Researcher: A glutamate sits in a loop of our target, a VOC domain-containing protein, with valine, phenylalanine and leucine for neighbours. I want to understand what suits a nanobody at that site.

The target sequence is: MNLNQVTLPVKDMSKAVDFYRLLGFRLIVDTPHYARFECPIGDATFSLSLEENCQNGAVIYFEHEALDKWVESLLQKNIVFEQLPTDQSYLWREAILYDPSGNKIKLYWAGENRLNPPWRVN

The starting nanobody is: QVQLQESGGGLVQPGGSLRLSCAASGFTFSKYAMYWVRQAPEKGLEWVSTIYTDGSRTYYKDSVKGRFTVSRDNAKNTLYLQMNSLKPEDAAQYYCATPNESNGYRLYRGQGTQVTVSS

Modeller: Every structure and outcome here is a computed prediction, unchecked by experiment. Numbering runs sequentially along each chain, not by an antibody scheme. Your glutamate is target E82, and the site extends to a helix bearing L75 and Q76 and a strand bearing Y98.

Researcher: Binder G104, in CDR3, only grazes target V80, E82 and Y98. Should I expect G104R to leave binding intact, or change it?

Modeller: Change it, for the better, by prediction. The arginine forms a salt bridge with E82 and lies against Y98, hydrogen bonding to it, while binder Y105 gains contact with target F19. A long, positive side chain probably makes use of surface that glycine can hardly reach. This mutant becomes the current lead.

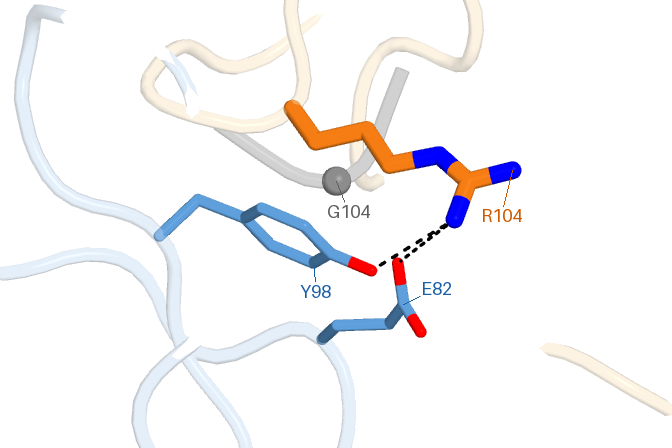
G104R beside target E82 and Y98, with the old residue in gray, the new in orange and the target's residues in blue. Only one of the repeated predictions is pictured each time, with dashes for its possible hydrogen bonds; some don't hold up in repeat predictions, and the text doesn't count them.

Researcher: With that arginine engaging target E82 and Y98, is R104H likely to harm binding?

Modeller: Yes, it is predicted to be harmful. Histidine still rests against Y98, but offers E82 a hydrogen bond in place of the salt bridge. Being shorter and mostly uncharged probably counts against it. Arginine stays.

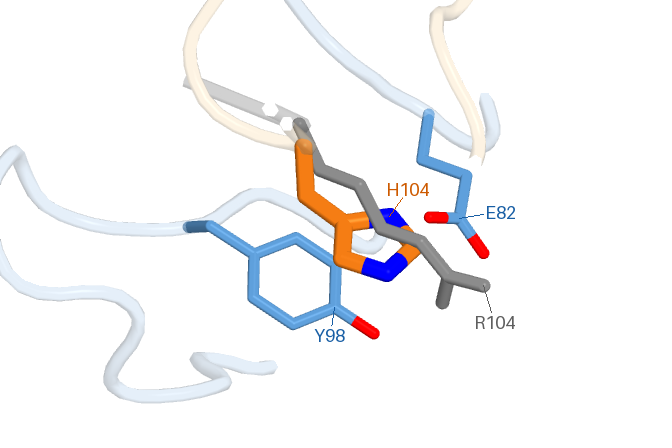
R104H with target E82 and Y98.

Researcher: Binder A33, in CDR1, just brushes target L84. Could you tell me whether A33V makes a weaker binder?

Modeller: Yes, a far weaker one in the prediction, so alanine stays. Valine makes only glancing contact with target E82 and L84. Crowding is possible, but the contacts don't explain so large a drop.

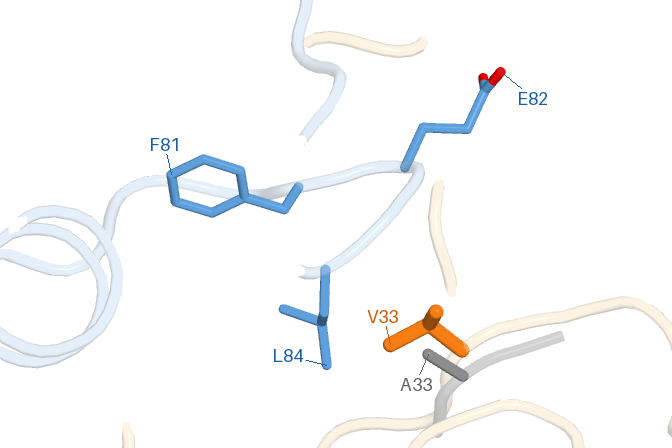
A33V with target F81, E82 and L84.

Researcher: Binder E101, in CDR3, has no lasting contact with the target. Does E101P improve binding?

Modeller: Yes, predicted binding improves, and the swap joins G104R in the current lead. Proline makes no lasting contact either, so any explanation is indirect. It may stiffen the loop, or losing a negative charge may help at a site containing target E82.

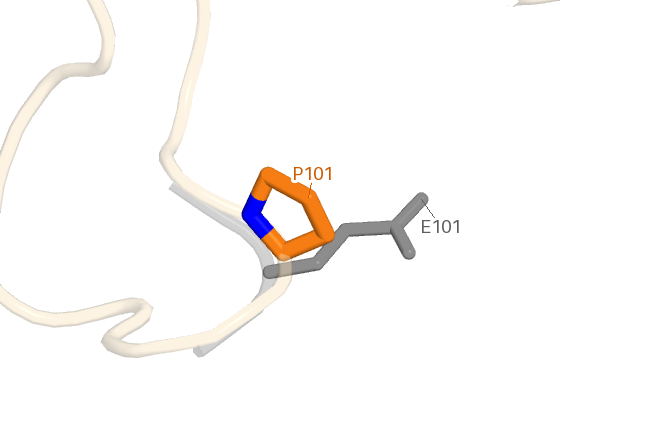
E101P, with no target residue near enough to draw.

Researcher: Binder R104 lies against target E82 and Y98, salt-bridging the former, while binder R106 sits near the like charge of target K15. I'm thinking about R104Y with R106V. Worth it?

Modeller: Probably not; binding is predicted to fall sharply, and neither swap is kept. Tyrosine touches E82 and Y98 without the salt bridge, valine grazes target V80, and binder Y59 loses target L84. The lost charge pair is a plausible cause, though this mutant can't separate the swaps.

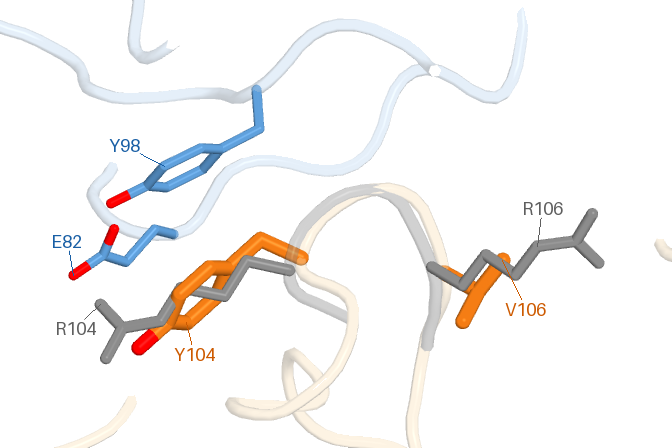
R104Y and R106V with target E82 and Y98.

Researcher: In CDR3, P99 rests on target E82, and Y105 on target F19, Y98, D99 and P100. Would P99R with Y105M preserve binding or change it?

Modeller: Change it, much for the worse, by prediction. Neither new residue can be placed reliably, so there are no contacts to interpret. Losing a rigid proline and a broad ring together may unsettle the loop. The current lead stands.

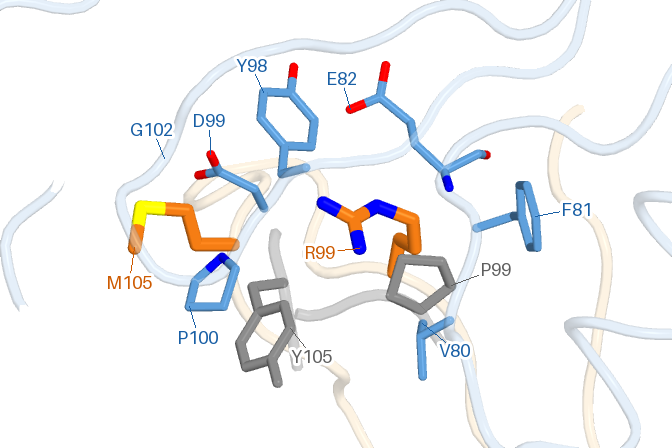
P99R and Y105M with target V80, F81, E82, Y98, D99 and P100.

Researcher: Back to binder R104, against target E82 and Y98. Now that P101 is in the loop, is reverting with R104G likely to hurt?

Modeller: Yes, a large loss of binding is expected. Glycine only skims those residues, and binder Y105 loses target F19 and P100. New contacts from binder Y105 to target G102 and binder Y35 to target V80 apparently don't compensate. Arginine, which stays, may also help position its neighbour.

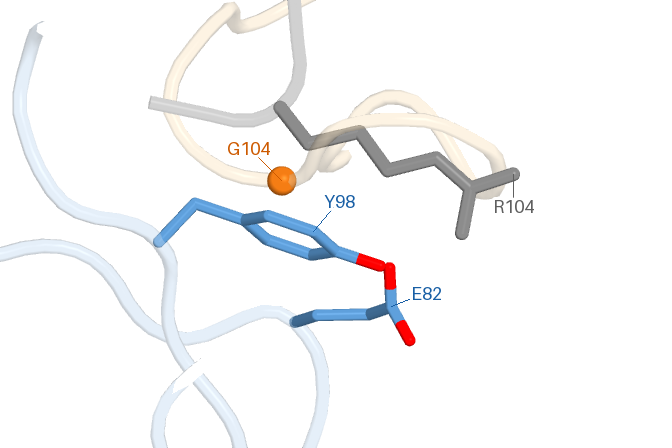
R104G with target E82 and Y98.

Researcher: Binder Y35, in CDR1, touches target L75 and hydrogen bonds to the backbone of target F81. I wonder whether Y35V weakens the binder.

Modeller: Yes, modelled binding is far weaker, so tyrosine stays. The mutant's pose is uncertain, but valine lacks both the reach and the hydroxyl for that hydrogen bond, which may be the reason.

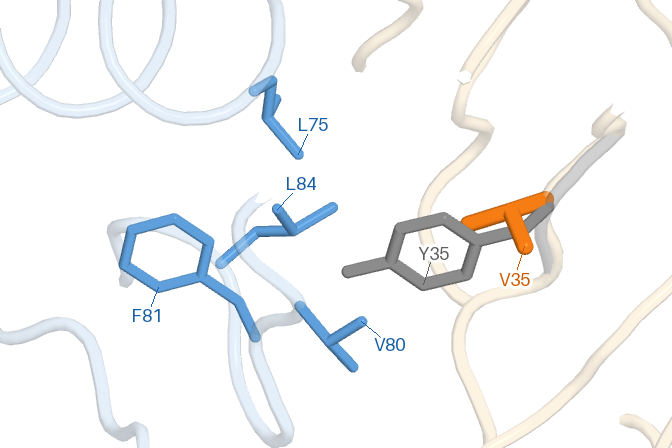
Y35V laid onto the current lead's pose, with target L75, V80, F81 and L84.

Researcher: Does a polar swap, Y35N, improve on that tyrosine's hold on target L75 and F81?

Modeller: No, it makes predicted binding much worse. Asparagine finds no stable contact, binder A33 loses target L84, and binder W47 no longer lies against target N78. Polarity seems insufficient without the ring's length and bulk. The current lead keeps Y35.

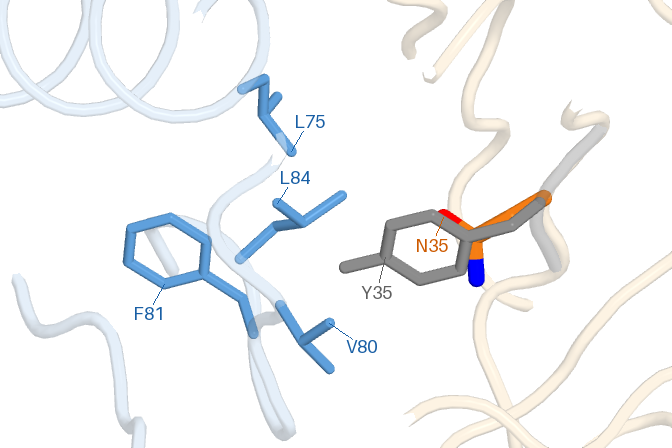
Y35N with target L75, V80, F81 and L84.

Researcher: Binder Y59, in CDR2, lies across target E72, L75 and L84. Is Y59A worth making?

Modeller: Probably not; a steep fall in binding is predicted. Alanine scarcely reaches L75, and binder A33 loses L84. The ring, which stays, probably fills the space between the target's helix and loop.

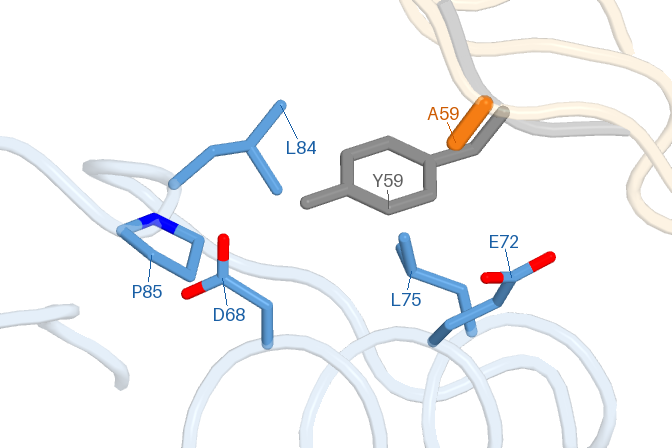
Y59A with target D68, E72, L75, L84 and P85.

Researcher: Binder R104 still pairs with target E82 and leans on Y98. Should I expect R104W to leave binding intact?

Modeller: No, expect it to be far worse. Tryptophan touches both but forms no salt bridge. Binder A33 and T50 also lose target L84, and binder P99 loses E82, suggesting that the bulky ring disturbs the wider fit. The swap is dropped.

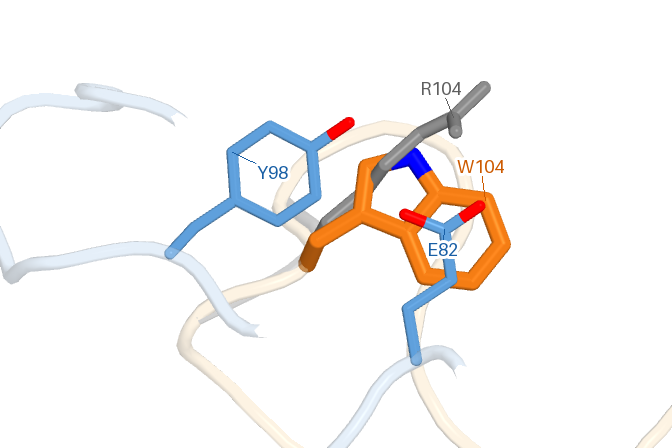
R104W with target E82 and Y98.

Researcher: Is R104N, a smaller polar residue where arginine meets target E82 and Y98, likely to be harmful?

Modeller: Yes, very harmful to predicted binding, so it isn't kept. Asparagine has no consistent contact, binder Y105 loses target F19 and D99, and binder Y35 loses target L75. It probably lacks both the reach and the charge this spot favors.

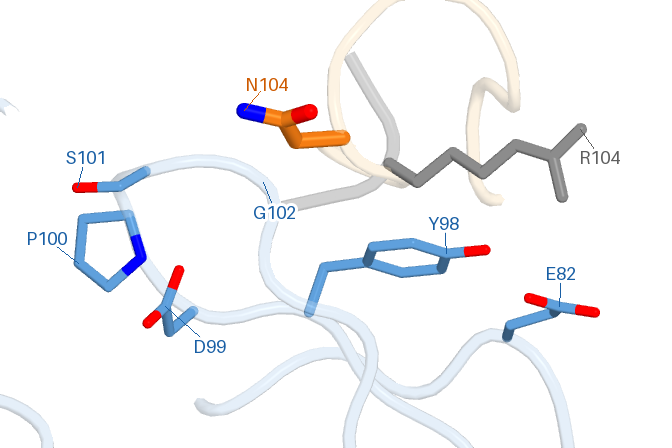
R104N with target E82, Y98, D99 and P100.

Researcher: And would R104L, replacing the same arginine against target E82 and Y98, give a weaker binder?

Modeller: Yes, far weaker as computed. Leucine keeps contact with Y98 but loses E82, so hydrophobic contact alone appears inadequate. The current lead is unchanged.

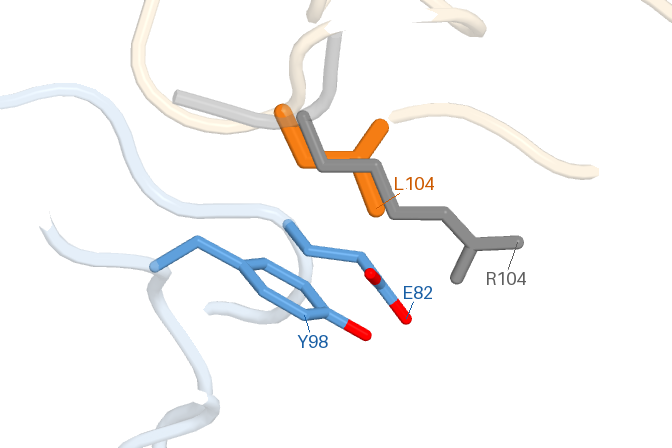
R104L with target E82 and Y98.

Researcher: Y32, in CDR1, has no settled target contact. Y52, in CDR2, sits against target L84 and P85 and hydrogen bonds to the P85 backbone. Does Y32K with Y52I improve binding?

Modeller: Yes, predicted binding improves, and this mutant becomes the current lead. Lysine forms a salt bridge with target E82, isoleucine keeps the L84 contact, and binder P99 gains target V80. The P85 contacts go, as do binder A33's contact with L84, binder Y35's with target L75, and binder R57's salt bridge with target D68. The new charge pair may outweigh those losses, but neither swap can be credited alone.

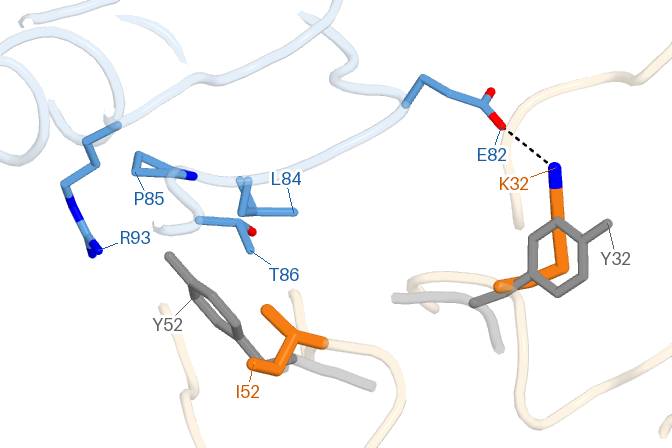
Y32K and Y52I with target E82, L84, P85, T86 and R93.

Researcher: Binder P99 now rests on target V80 and E82. I'm considering P99F. Worth it?

Modeller: Probably not; binding is predicted to fall. Phenylalanine touches target E82 and Y98, but binder K32 loses its salt bridge, R104 its hydrogen bond to Y98, and Y105 its contact with that same target ring. The larger residue seems to displace its neighbours, so proline stays.

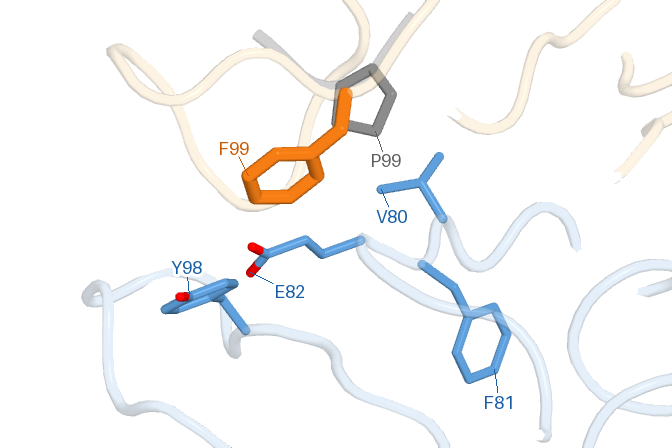
P99F with target V80, F81, E82 and Y98.

Researcher: Binder R106 remains close to the positive charge of target K15. Should R106E change binding or leave it intact?

Modeller: Leave it intact, by prediction. Glutamate removes the like-charge pairing but only brushes target V80, with no salt bridge to K15. The repulsion probably costs little, and the current lead keeps R106.

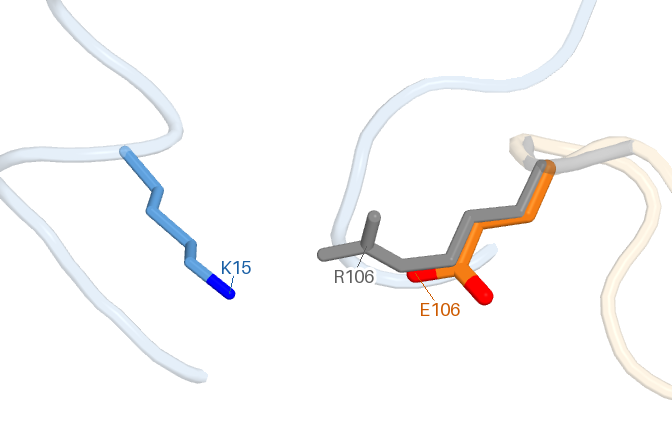
R106E with target K15.

Researcher: In the current lead, A33 lightly touches target E82 and L84. Is A33V likely to be harmful here?

Modeller: No, it is predicted to be about neutral, and isn't adopted. Valine settles against L84, binder Y59 gains target E72, and binder R104 trades its hydrogen bond to target Y98 for a salt bridge with E82. This swap does far worse without E101P, Y32K and Y52I, so context matters. Perhaps the smaller residue at binder position 52 leaves room, though no mutant isolates that.

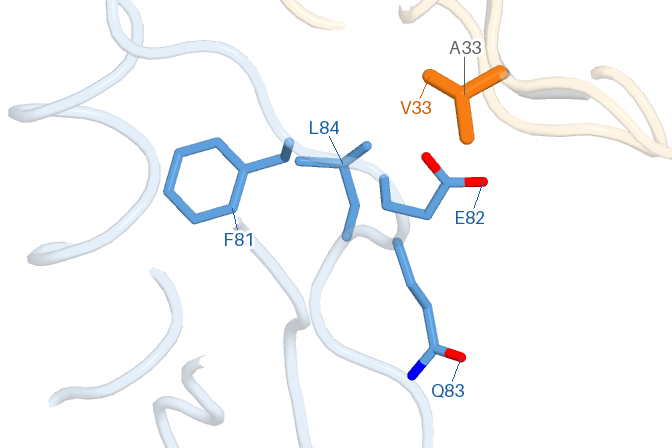
A33V with target F81, E82, Q83 and L84.

Researcher: Which design comes out best overall?

Modeller: The one carrying Y32K, Y52I, E101P and G104R. It is predicted to bind far better than the start, and its interface is modelled with confidence.

Its sequence is: QVQLQESGGGLVQPGGSLRLSCAASGFTFSKKAMYWVRQAPEKGLEWVSTIITDGSRTYYKDSVKGRFTVSRDNAKNTLYLQMNSLKPEDAAQYYCATPNPSNRYRLYRGQGTQVTVSS

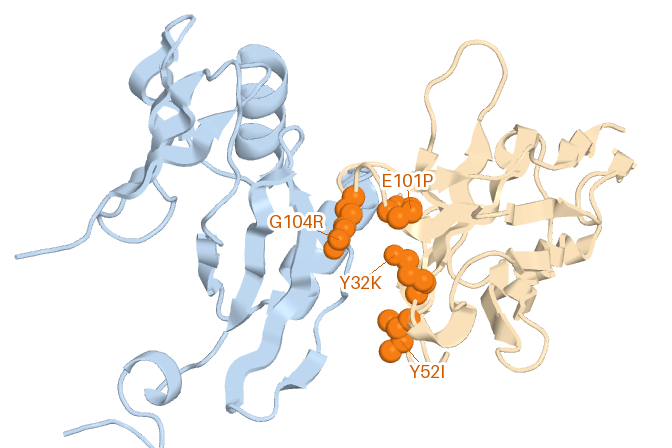
The whole final complex, with the target in pale blue, the binder in pale orange and side chains that differ from the start as orange spheres.

Researcher: So what does this target want from a binder?

Modeller: The predictions favor long, positive side chains around target E82 and Y98. At binder position 104, arginine beats every alternative tried. In the best design it lies against Y98 and hydrogen bonds to it, while binder K32, assessed only together with I52, supplies the salt bridge to E82.

They also favor tyrosine at binder position 35, reaching the target's F81 backbone, and at 59, covering target L75 and L84, along with prolines at 99 and 101. Binder Y105 spreads over target F19, Y98, D99 and P100, binder T50 and I52 meet L84, and binder L107 meets target V80. From the framework, W47, Y60 and D62 hold the region around target Q76, and K65 pairs with target E72. No mutant isolates the worth of Y105 or these other supporting residues.

Binder position 106 tolerates a charge reversal, and valine at 33 depends on its surroundings. The predictions argue against shrinking Y35 or Y59, putting a bulky residue at 99, or giving 104 an uncharged side chain, whether small, hydrophobic or aromatic.